User: The target is a minor capsid protein, possibly just one domain of it, and the binder is a 119-residue nanobody.

Target sequence: MDTKQLDLDDRLADFFDKETGGTIMLGHMPENGQVSLLQDPGSAPTGAPYFNGNEPMSMQYEVLCSTQDYLTARQLLSPIANAISKISGETVQSQNGTFTCDHAEVTGFPFNQLVDTSGKMFWITNFIVYIDLIREE

Starting nanobody: ELQLVESGGGLVQAGGSLTVSCAASGFTRDYTLMGWSRQAPGKERELVAAILRSGFIIYADTVKGRFTISRDNAKNTLYLQMNSLKPEDTAMYYCAKSVQENGQAKTYWGQGTQVTVSG

In silico complex, binder last:
Amino acid sequence: MDTKQLDLDDRLADFFDKETGGTIMLGHMPENGQVSLLQDPGSAPTGAPYFNGNEPMSMQYEVLCSTQDYLTARQLLSPIANAISKISGETVQSQNGTFTCDHAEVTGFPFNQLVDTSGKMFWITNFIVYIDLIREE
Amino acid sequence: ELQLVESGGGLVQAGGSLTVSCAASGFTRDYTLMGWSRQAPGKERELVAAILRSGFIIYADTVKGRFTISRDNAKNTLYLQMNSLKPEDTAMYYCAKSVQENGQAKTYWGQGTQVTVSG
């Protein structure tokens, strides 16, 4: 299929970098003190395509944080949760014309799922970004 | 009713291999992760491996390169292939599945399967 590649992941990472002052890793295991953005399965249309062929979509994501202590985890994840609430067509814009963003919502608050014997913790937050997918002209 | 049943544990010589499995039933909600933890006598439960909803995989540093987690969604089964086993891997191995509902995490655990590495 001849479609431009959706650049939402890159634009989200750029936005999180600005909002948190950090560097968000796309699709990589976070090292200690890092945060990664991962796309989840289950992205789906939210309604019928518009007459111009654009399609409203829900795009599913998770944020994975690796830290050695609880307070650091909260300091890393709180700005991310705040940034998610600011996602909009004004703050997240495609650079190749493949989408327009509407808003995002957190679907689960951060929680500590995993602790190894060294005290390394992994924290996960899930969220959905609502966009219009722009097809070819 | 959500149910997790581990199997495949046993006695194995150091340097050997073993696969444990976890059959899941009754799941009606999307999960955030599935994984394996272990608990040796007198020690706290520790992460072994997890697979996230995204398909991303996490391993504890102590098992990287030796253990492989996988899942078969058609069979609702999670696997842990354990190679190059050491006596230090001796533990009760627990399957876990975590879900998010209404902003709260809930983790379900199996009963565990014993892995004993001798030699």
């Amino acid at each position: 299929m001849d479609t431009k590649q959706l650049d939402l992941d890159d634009r989200l990472a750029d936005f999180f970098d600005k909002e948190t002052g950090g560097t968000i890793m796309l699709g990589h295991m976070p090292e200690n003190g890092q945060v990664s953005l991962l796309q989840d399965p289950g992205s789906a249309p939210t309604g019928a395509p518009y007459f111009n062929g654009n399609e409203p979509m829900s795009m599913q994501y998770e944020v994975l944080c690796s830290t050695q202590d609880y307070l650091t985890a909260r300091q890393l994840l709180s700005p991310i949760a705040n940034a998610i609430s600011k996602i909009s067509g004004e703050t997240v814009q495609s650079q190749n014309g493949t989408f327009t963003c509407d808003h995002a919502e957190v679907t689960g608050f951060p929680f500590n799922q995993l602790v190894d014997t060294s005290g390394k913790m992994f924290w996960i937050t899930n969220f959905i970004v609502y966009i219009d997918l722009i097809r070819e002209e | 009713e959500l149910q997790l049943v581990e199997s495949g544990g046993g006695l194995v010589q150091a340097g050997g291999s073993l696969t444990v499995s976890c059959a899941a039933s009754g799941f009606t909600r999307d999960y955030t992760l599935m994984g394996w933890s272990r608990q040796a006598p007198g020690k706290e439960r520790e992460l072994v491996a997890a697979i996230l909803r995204s398909g991303f995989i996490i391993y504890a540093d102590t098992v990287k390169g030796r253990f492989t987690i996988s899942r078969d969604n058609a069979k609702n089964t999670l696997y842990l292939q354990m190679n190059s086993l050491k006596p230090e891997d001796t533990a009760m191995y627990y399957c876990a599945k975590s879900v998010q509902e209404n902003g709260q995490a809930k983790t379900y655990w199996g009963q565990g399967t014993q892995v004993t590495v001798s030699g």

What is the site like?

Expert: It is a set of target strands with adjoining loops, mixing hydrophobic residues such as L38, L64, L114 and F122 with polar or acidic ones such as D40, E62 and N112. All structures and binding effects here come from prediction, not measurement. Numbering runs sequentially along each chain, without an antibody scheme. Each variant is compared with the template, meaning the best design so far.

User: What does S54K in the nanobody's CDR2 do?

Expert: Computed binding goes down. A small hydroxyl side chain becomes long and positive, but neither design has a reliable placement on the target, so contacts cannot explain the decline.

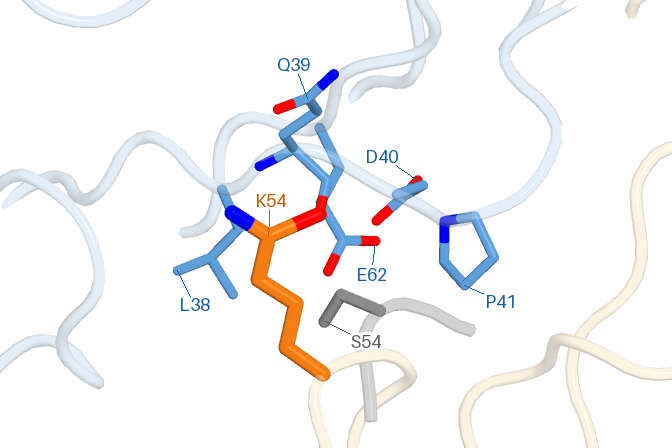
S54K with target L38, D40 and E62, showing the old side chain in gray, the new one in orange and target residues in blue. In every panel, a dashed line is a polar contact in that particular model; the discussion ignores those that don't recur across predictions.

User: How about F56V/S98N?

Expert: This variant is expected to be a weaker binder. It removes an aromatic ring from CDR2 and puts an amide in CDR3. Its pose is uncertain, and the effects of the two replacements cannot be separated.

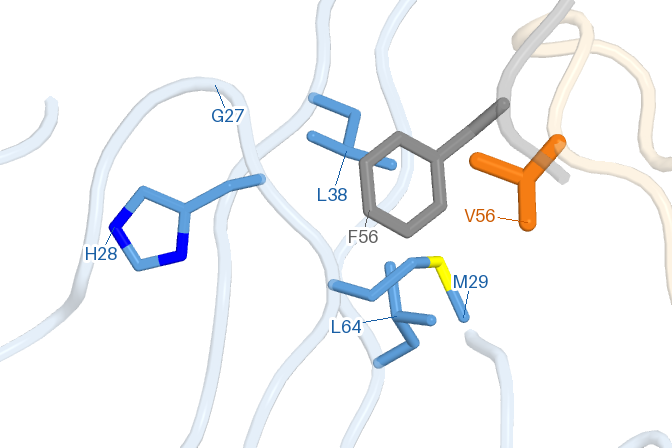
F56V with target H28, M29, L38 and L64.

User: And T107W in CDR3?

Expert: Computed binding stays about level. Tryptophan offers much more surface than threonine, yet the nanobody still finds no well-defined position, and the template stays as it is.

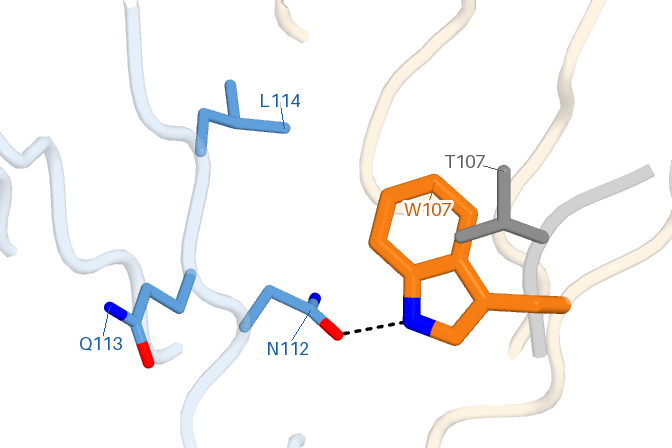
T107W with target N112, Q113 and L114.

User: What happens with I58R?

Expert: The replacement is predicted to destabilize the complex. It trades a hydrophobic CDR2 side chain for a flexible, charged one, although neither pose is trustworthy enough to reveal a cause.

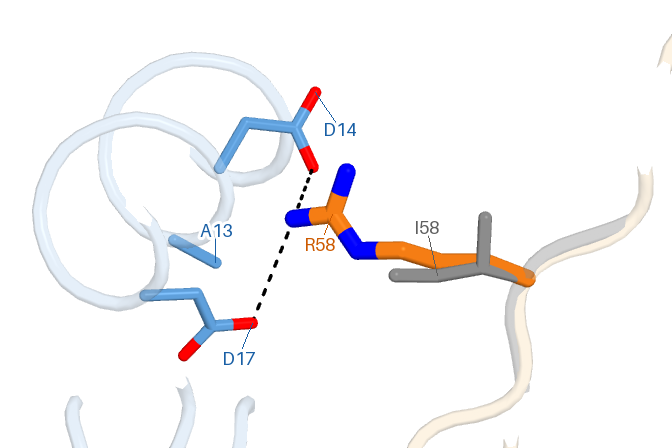
I58R with target A13, D14 and D17, the old binder laid onto the new pose.

User: What about L52R?

Expert: A weaker binder is expected. Arginine again displaces a hydrophobic residue in CDR2, and the placement remains unresolved. Together with S54K and I58R, this suggests that simply adding positive charge to this loop does not exploit the target's acidic residues.

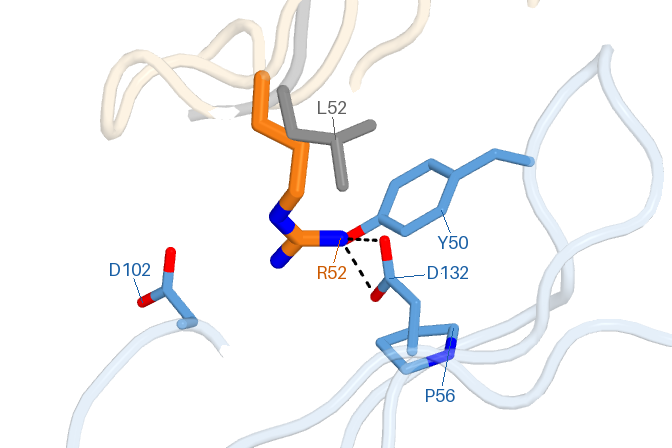
L52R with target Y50, P56, D102 and D132, the old binder laid onto the new pose.

User: How does Q104E fare?

Expert: Computed binding is essentially unchanged. This CDR3 replacement adds a negative charge while keeping a similar shape. No dependable pose emerges, and the starting design remains the template.

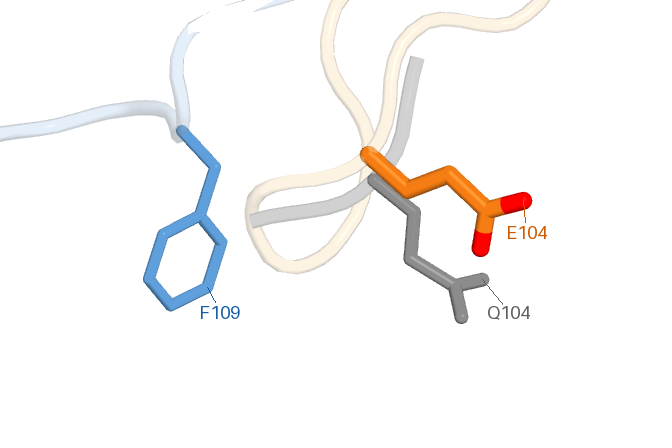
Q104E with target F109.

User: What comes of Y31F/T107W?

Expert: Computed binding goes up, and this variant becomes the template. The nanobody now has a credible pose, though neither its F31 in CDR1 nor its W107 touches the target consistently, so direct contacts do not explain the gain. Since T107W alone makes little difference, removing the tyrosine hydroxyl may matter, either by itself or together with the tryptophan.

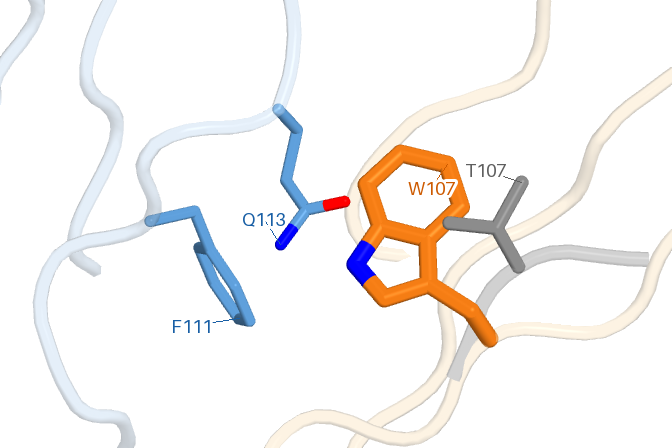
T107W with target F111 and Q113.

User: What does G103H do?

Expert: It is predicted to destabilize the complex. In the template, G103 of CDR3 just grazes target F109, whereas with histidine the pose becomes uncertain. The loop may need glycine's flexibility, or it may lack room for a ring.

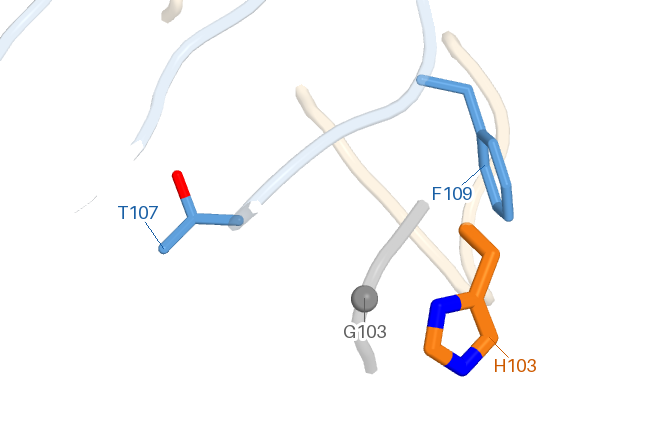
G103H with target T107 and F109, the variant laid onto the earlier design's pose.

User: And S54Q/W107Y?

Expert: This pair is expected to give a much weaker binder. The template's S54 rests against target L38 and hydrogen-bonds to target E62, with a backbone hydrogen bond to target D40 as well, while its W107 has no persistent partner. The variant cannot be placed reliably. Glutamine may be too long for serine's niche, but the tyrosine could also contribute.

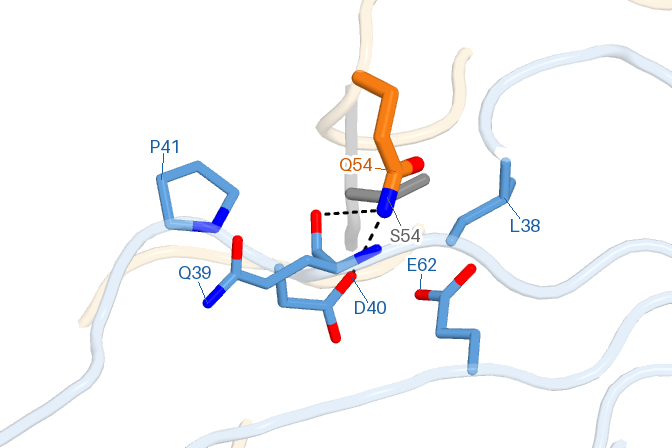
S54Q with target L38, D40 and E62.

User: What is the effect of A105S?

Expert: It is predicted to stabilize the complex greatly, and it joins the template. Alanine makes no lasting contact from this CDR3 position, whereas serine forms a backbone-to-backbone hydrogen bond with target F109. Binder G103 also pairs with the backbone of that residue, and binder Q100 gains a hydrogen bond to target T107. In CDR2, R53 exchanges a hydrogen bond to target Q60 for a backbone one to target E62.

Alanine has the same backbone atoms as serine, so the benefit is probably indirect. Serine may favor a loop shape that lines up with the target's main chain.

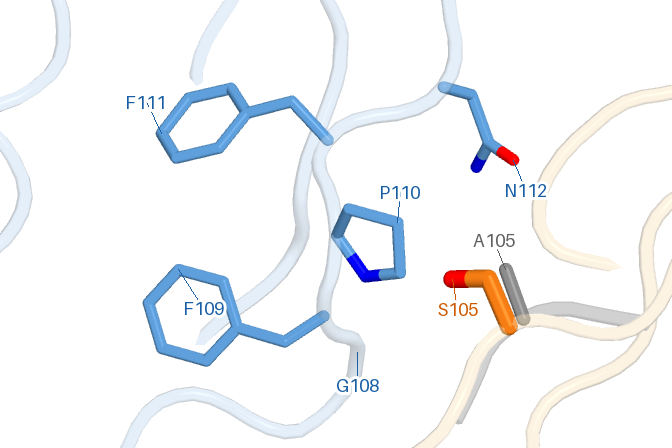
A105S with target G108, F109, P110, F111 and N112.

User: How does L52N/I58E turn out?

Expert: Computed binding goes down sharply. The template's L52 lies against target E62, L64 and I124, and its I58 against target L64 and F122. With both replaced, no clear pose survives. An amide and a carboxylate are probably costly to bury on this largely hydrophobic patch, though their separate shares are unknown.

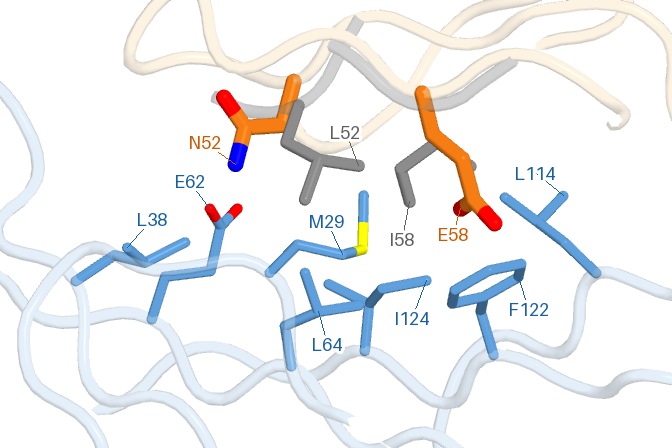
L52N/I58E with target E62, L64, F122 and I124, the variant laid onto the earlier design's pose.

User: What about S54D?

Expert: A far weaker binder is expected. Serine's contacts with target L38, D40 and E62 give way to an unresolved pose. Aspartate is larger and would bring a negative charge beside two acidic target residues, so both crowding and repulsion are plausible.

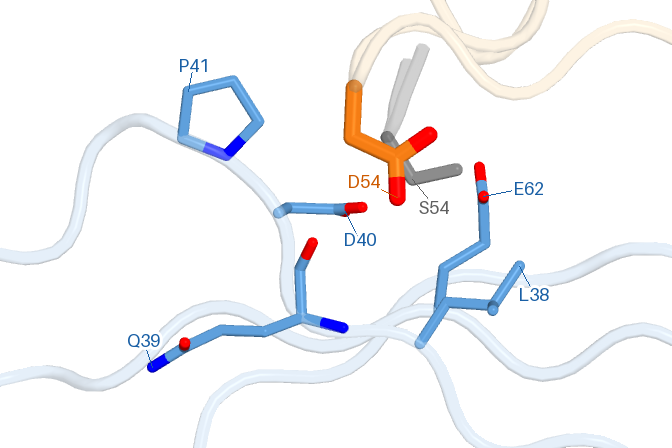
S54D with target L38, D40 and E62, the variant laid onto the earlier design's pose.

User: What happens with F56L?

Expert: Computed binding holds roughly steady, so the template keeps phenylalanine. Its ring touches target H28, M29, L38 and L64, and of these leucine retains M29 and L38. Elsewhere, binder S54 gains a backbone hydrogen bond to target E62, while binder L47 loses contact with target D116. Hydrophobic cover over target M29 and L38 may matter more than aromaticity.

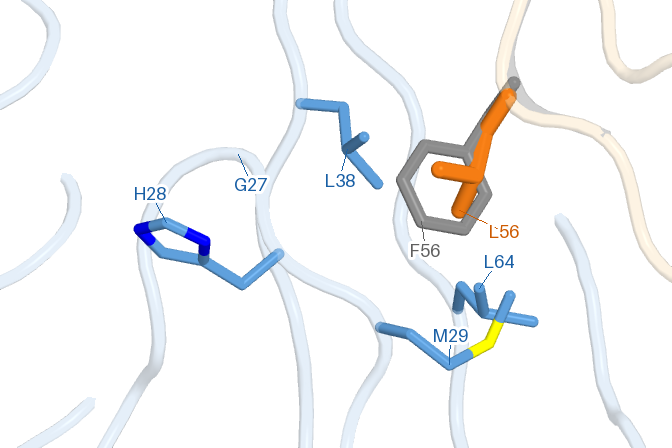
F56L with target H28, M29, L38 and L64.

User: And I58V?

Expert: This replacement is predicted to destabilize the complex severely. Isoleucine reaches target L64 and F122, but with valine the nanobody has no convincing placement. Valine is still hydrophobic and only one carbon smaller, which suggests that this position depends on reach and shape as well as nonpolar character.

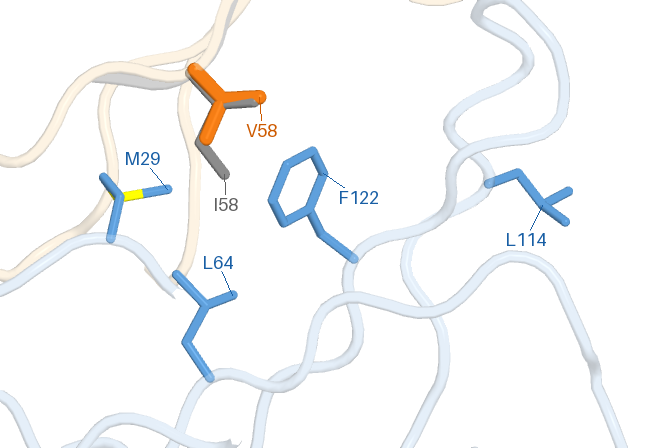
I58V with target M29, L64, L114 and F122.

User: What does A50Y do?

Expert: The variant is expected to be a stronger binder and becomes the template. Alanine in CDR2 only brushes target L114, whereas tyrosine sits against it, plausibly filling spare space with its ring. Binder L33 and L47 gain packing with target I124 and V115 respectively, and binder D61 gains a backbone hydrogen bond to target D116. Binder Q100 loses its contact with target G108, so the adjustment extends well beyond the replaced residue.

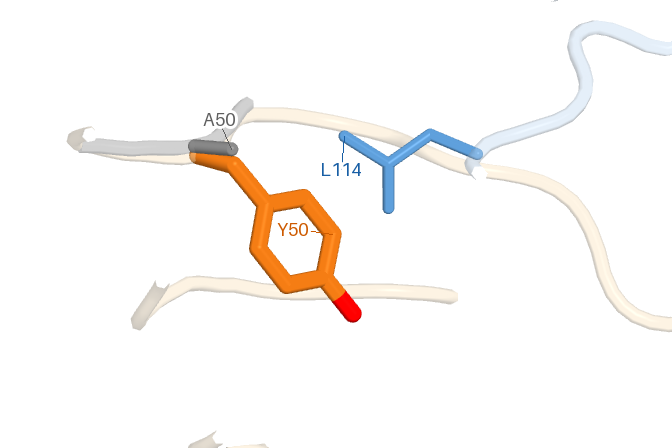
A50Y with target L114.

User: How about S54I?

Expert: Computed binding goes down by a wide margin. Isoleucine keeps the contact with target L38 but loses the hydrogen bonds to target D40 and E62, and binder L52 comes away from target I124. A new hydrogen bond from binder T32 to target N126 and packing of binder S105 against target G108 do not compensate. Taken with the lysine, glutamine and aspartate variants, this points to a need for a small, neutral hydrogen-bonding residue.

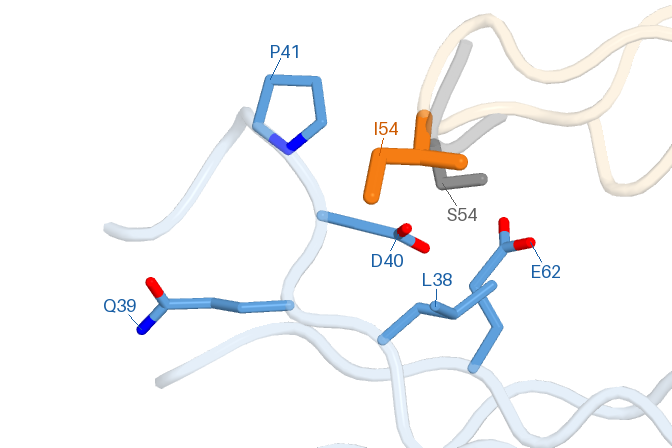
S54I with target L38, D40 and E62.

User: What comes of S98F?

Expert: It is predicted to destabilize the complex markedly. Serine in CDR3 hydrogen-bonds to target N112, while phenylalanine only leans on it. Binder W107 gains contact with target L114, but binder L33 loses its packing with target N112, and the backbone hydrogen bonds from binder R53 and D61 to target E62 and D116 disappear. The ring probably both removes a useful polar partner and shifts the wider interface.

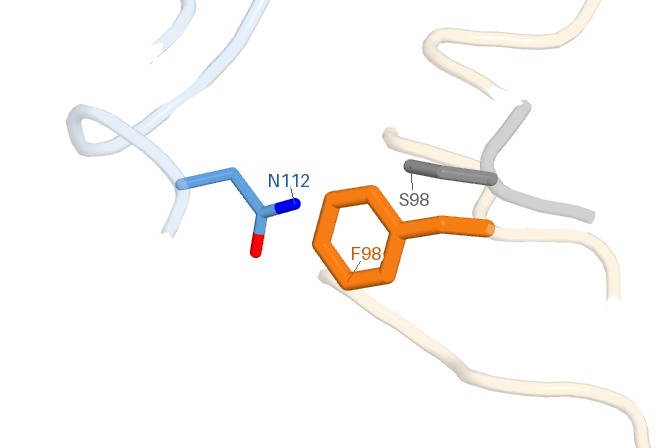
S98F with target N112.

User: Which design comes out best overall?

Expert: The one carrying Y31F/A50Y/A105S/T107W. It is expected to be a much stronger binder than the start, and its interface is predicted with confidence.

Final nanobody: ELQLVESGGGLVQAGGSLTVSCAASGFTRDFTLMGWSRQAPGKERELVAYILRSGFIIYADTVKGRFTISRDNAKNTLYLQMNSLKPEDTAMYYCAKSVQENGQSKWYWGQGTQVTVSG

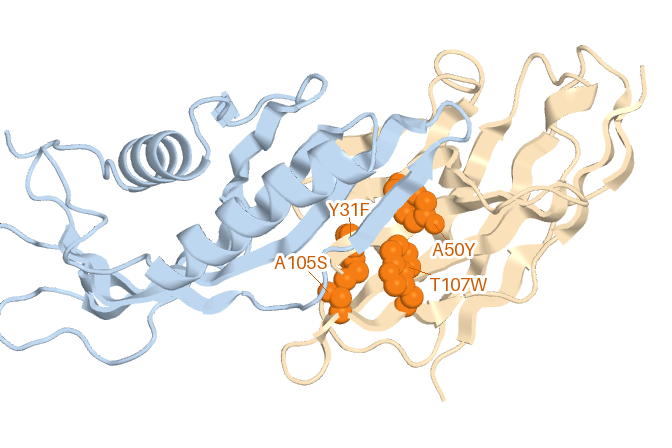
The whole final complex, with the target in pale blue, the binder in pale orange and side chains that differ from the start as orange spheres.

User: What does this target want from a binder?

Expert: The predictions favor well-fitted hydrophobic side chains in CDR2. Binder Y50 covers target L114, binder L52 meets target L64 and I124, and binder I58 reaches target F122. Binder F56 lies over target M29 and L38, where leucine does about as well. Among these, a small serine at binder position 54 supplies hydrogen bonds to target D40 and E62.

In CDR3, they favor glycine at 103, serine at 105 for backbone pairing with target F109, and serine at 98 facing target N112. In the final model, binder T32 and W107 also hydrogen-bond to that asparagine. The framework adds contacts that no replacement tests: binder E46 with target T117, binder L47 with the backbone of target V115, and a salt bridge from binder D61 to target K120.

The predictions argue against adding charge at binder positions 52, 54 or 58, shortening the isoleucine at 58, or putting bulky side chains at 54, 98 or 103.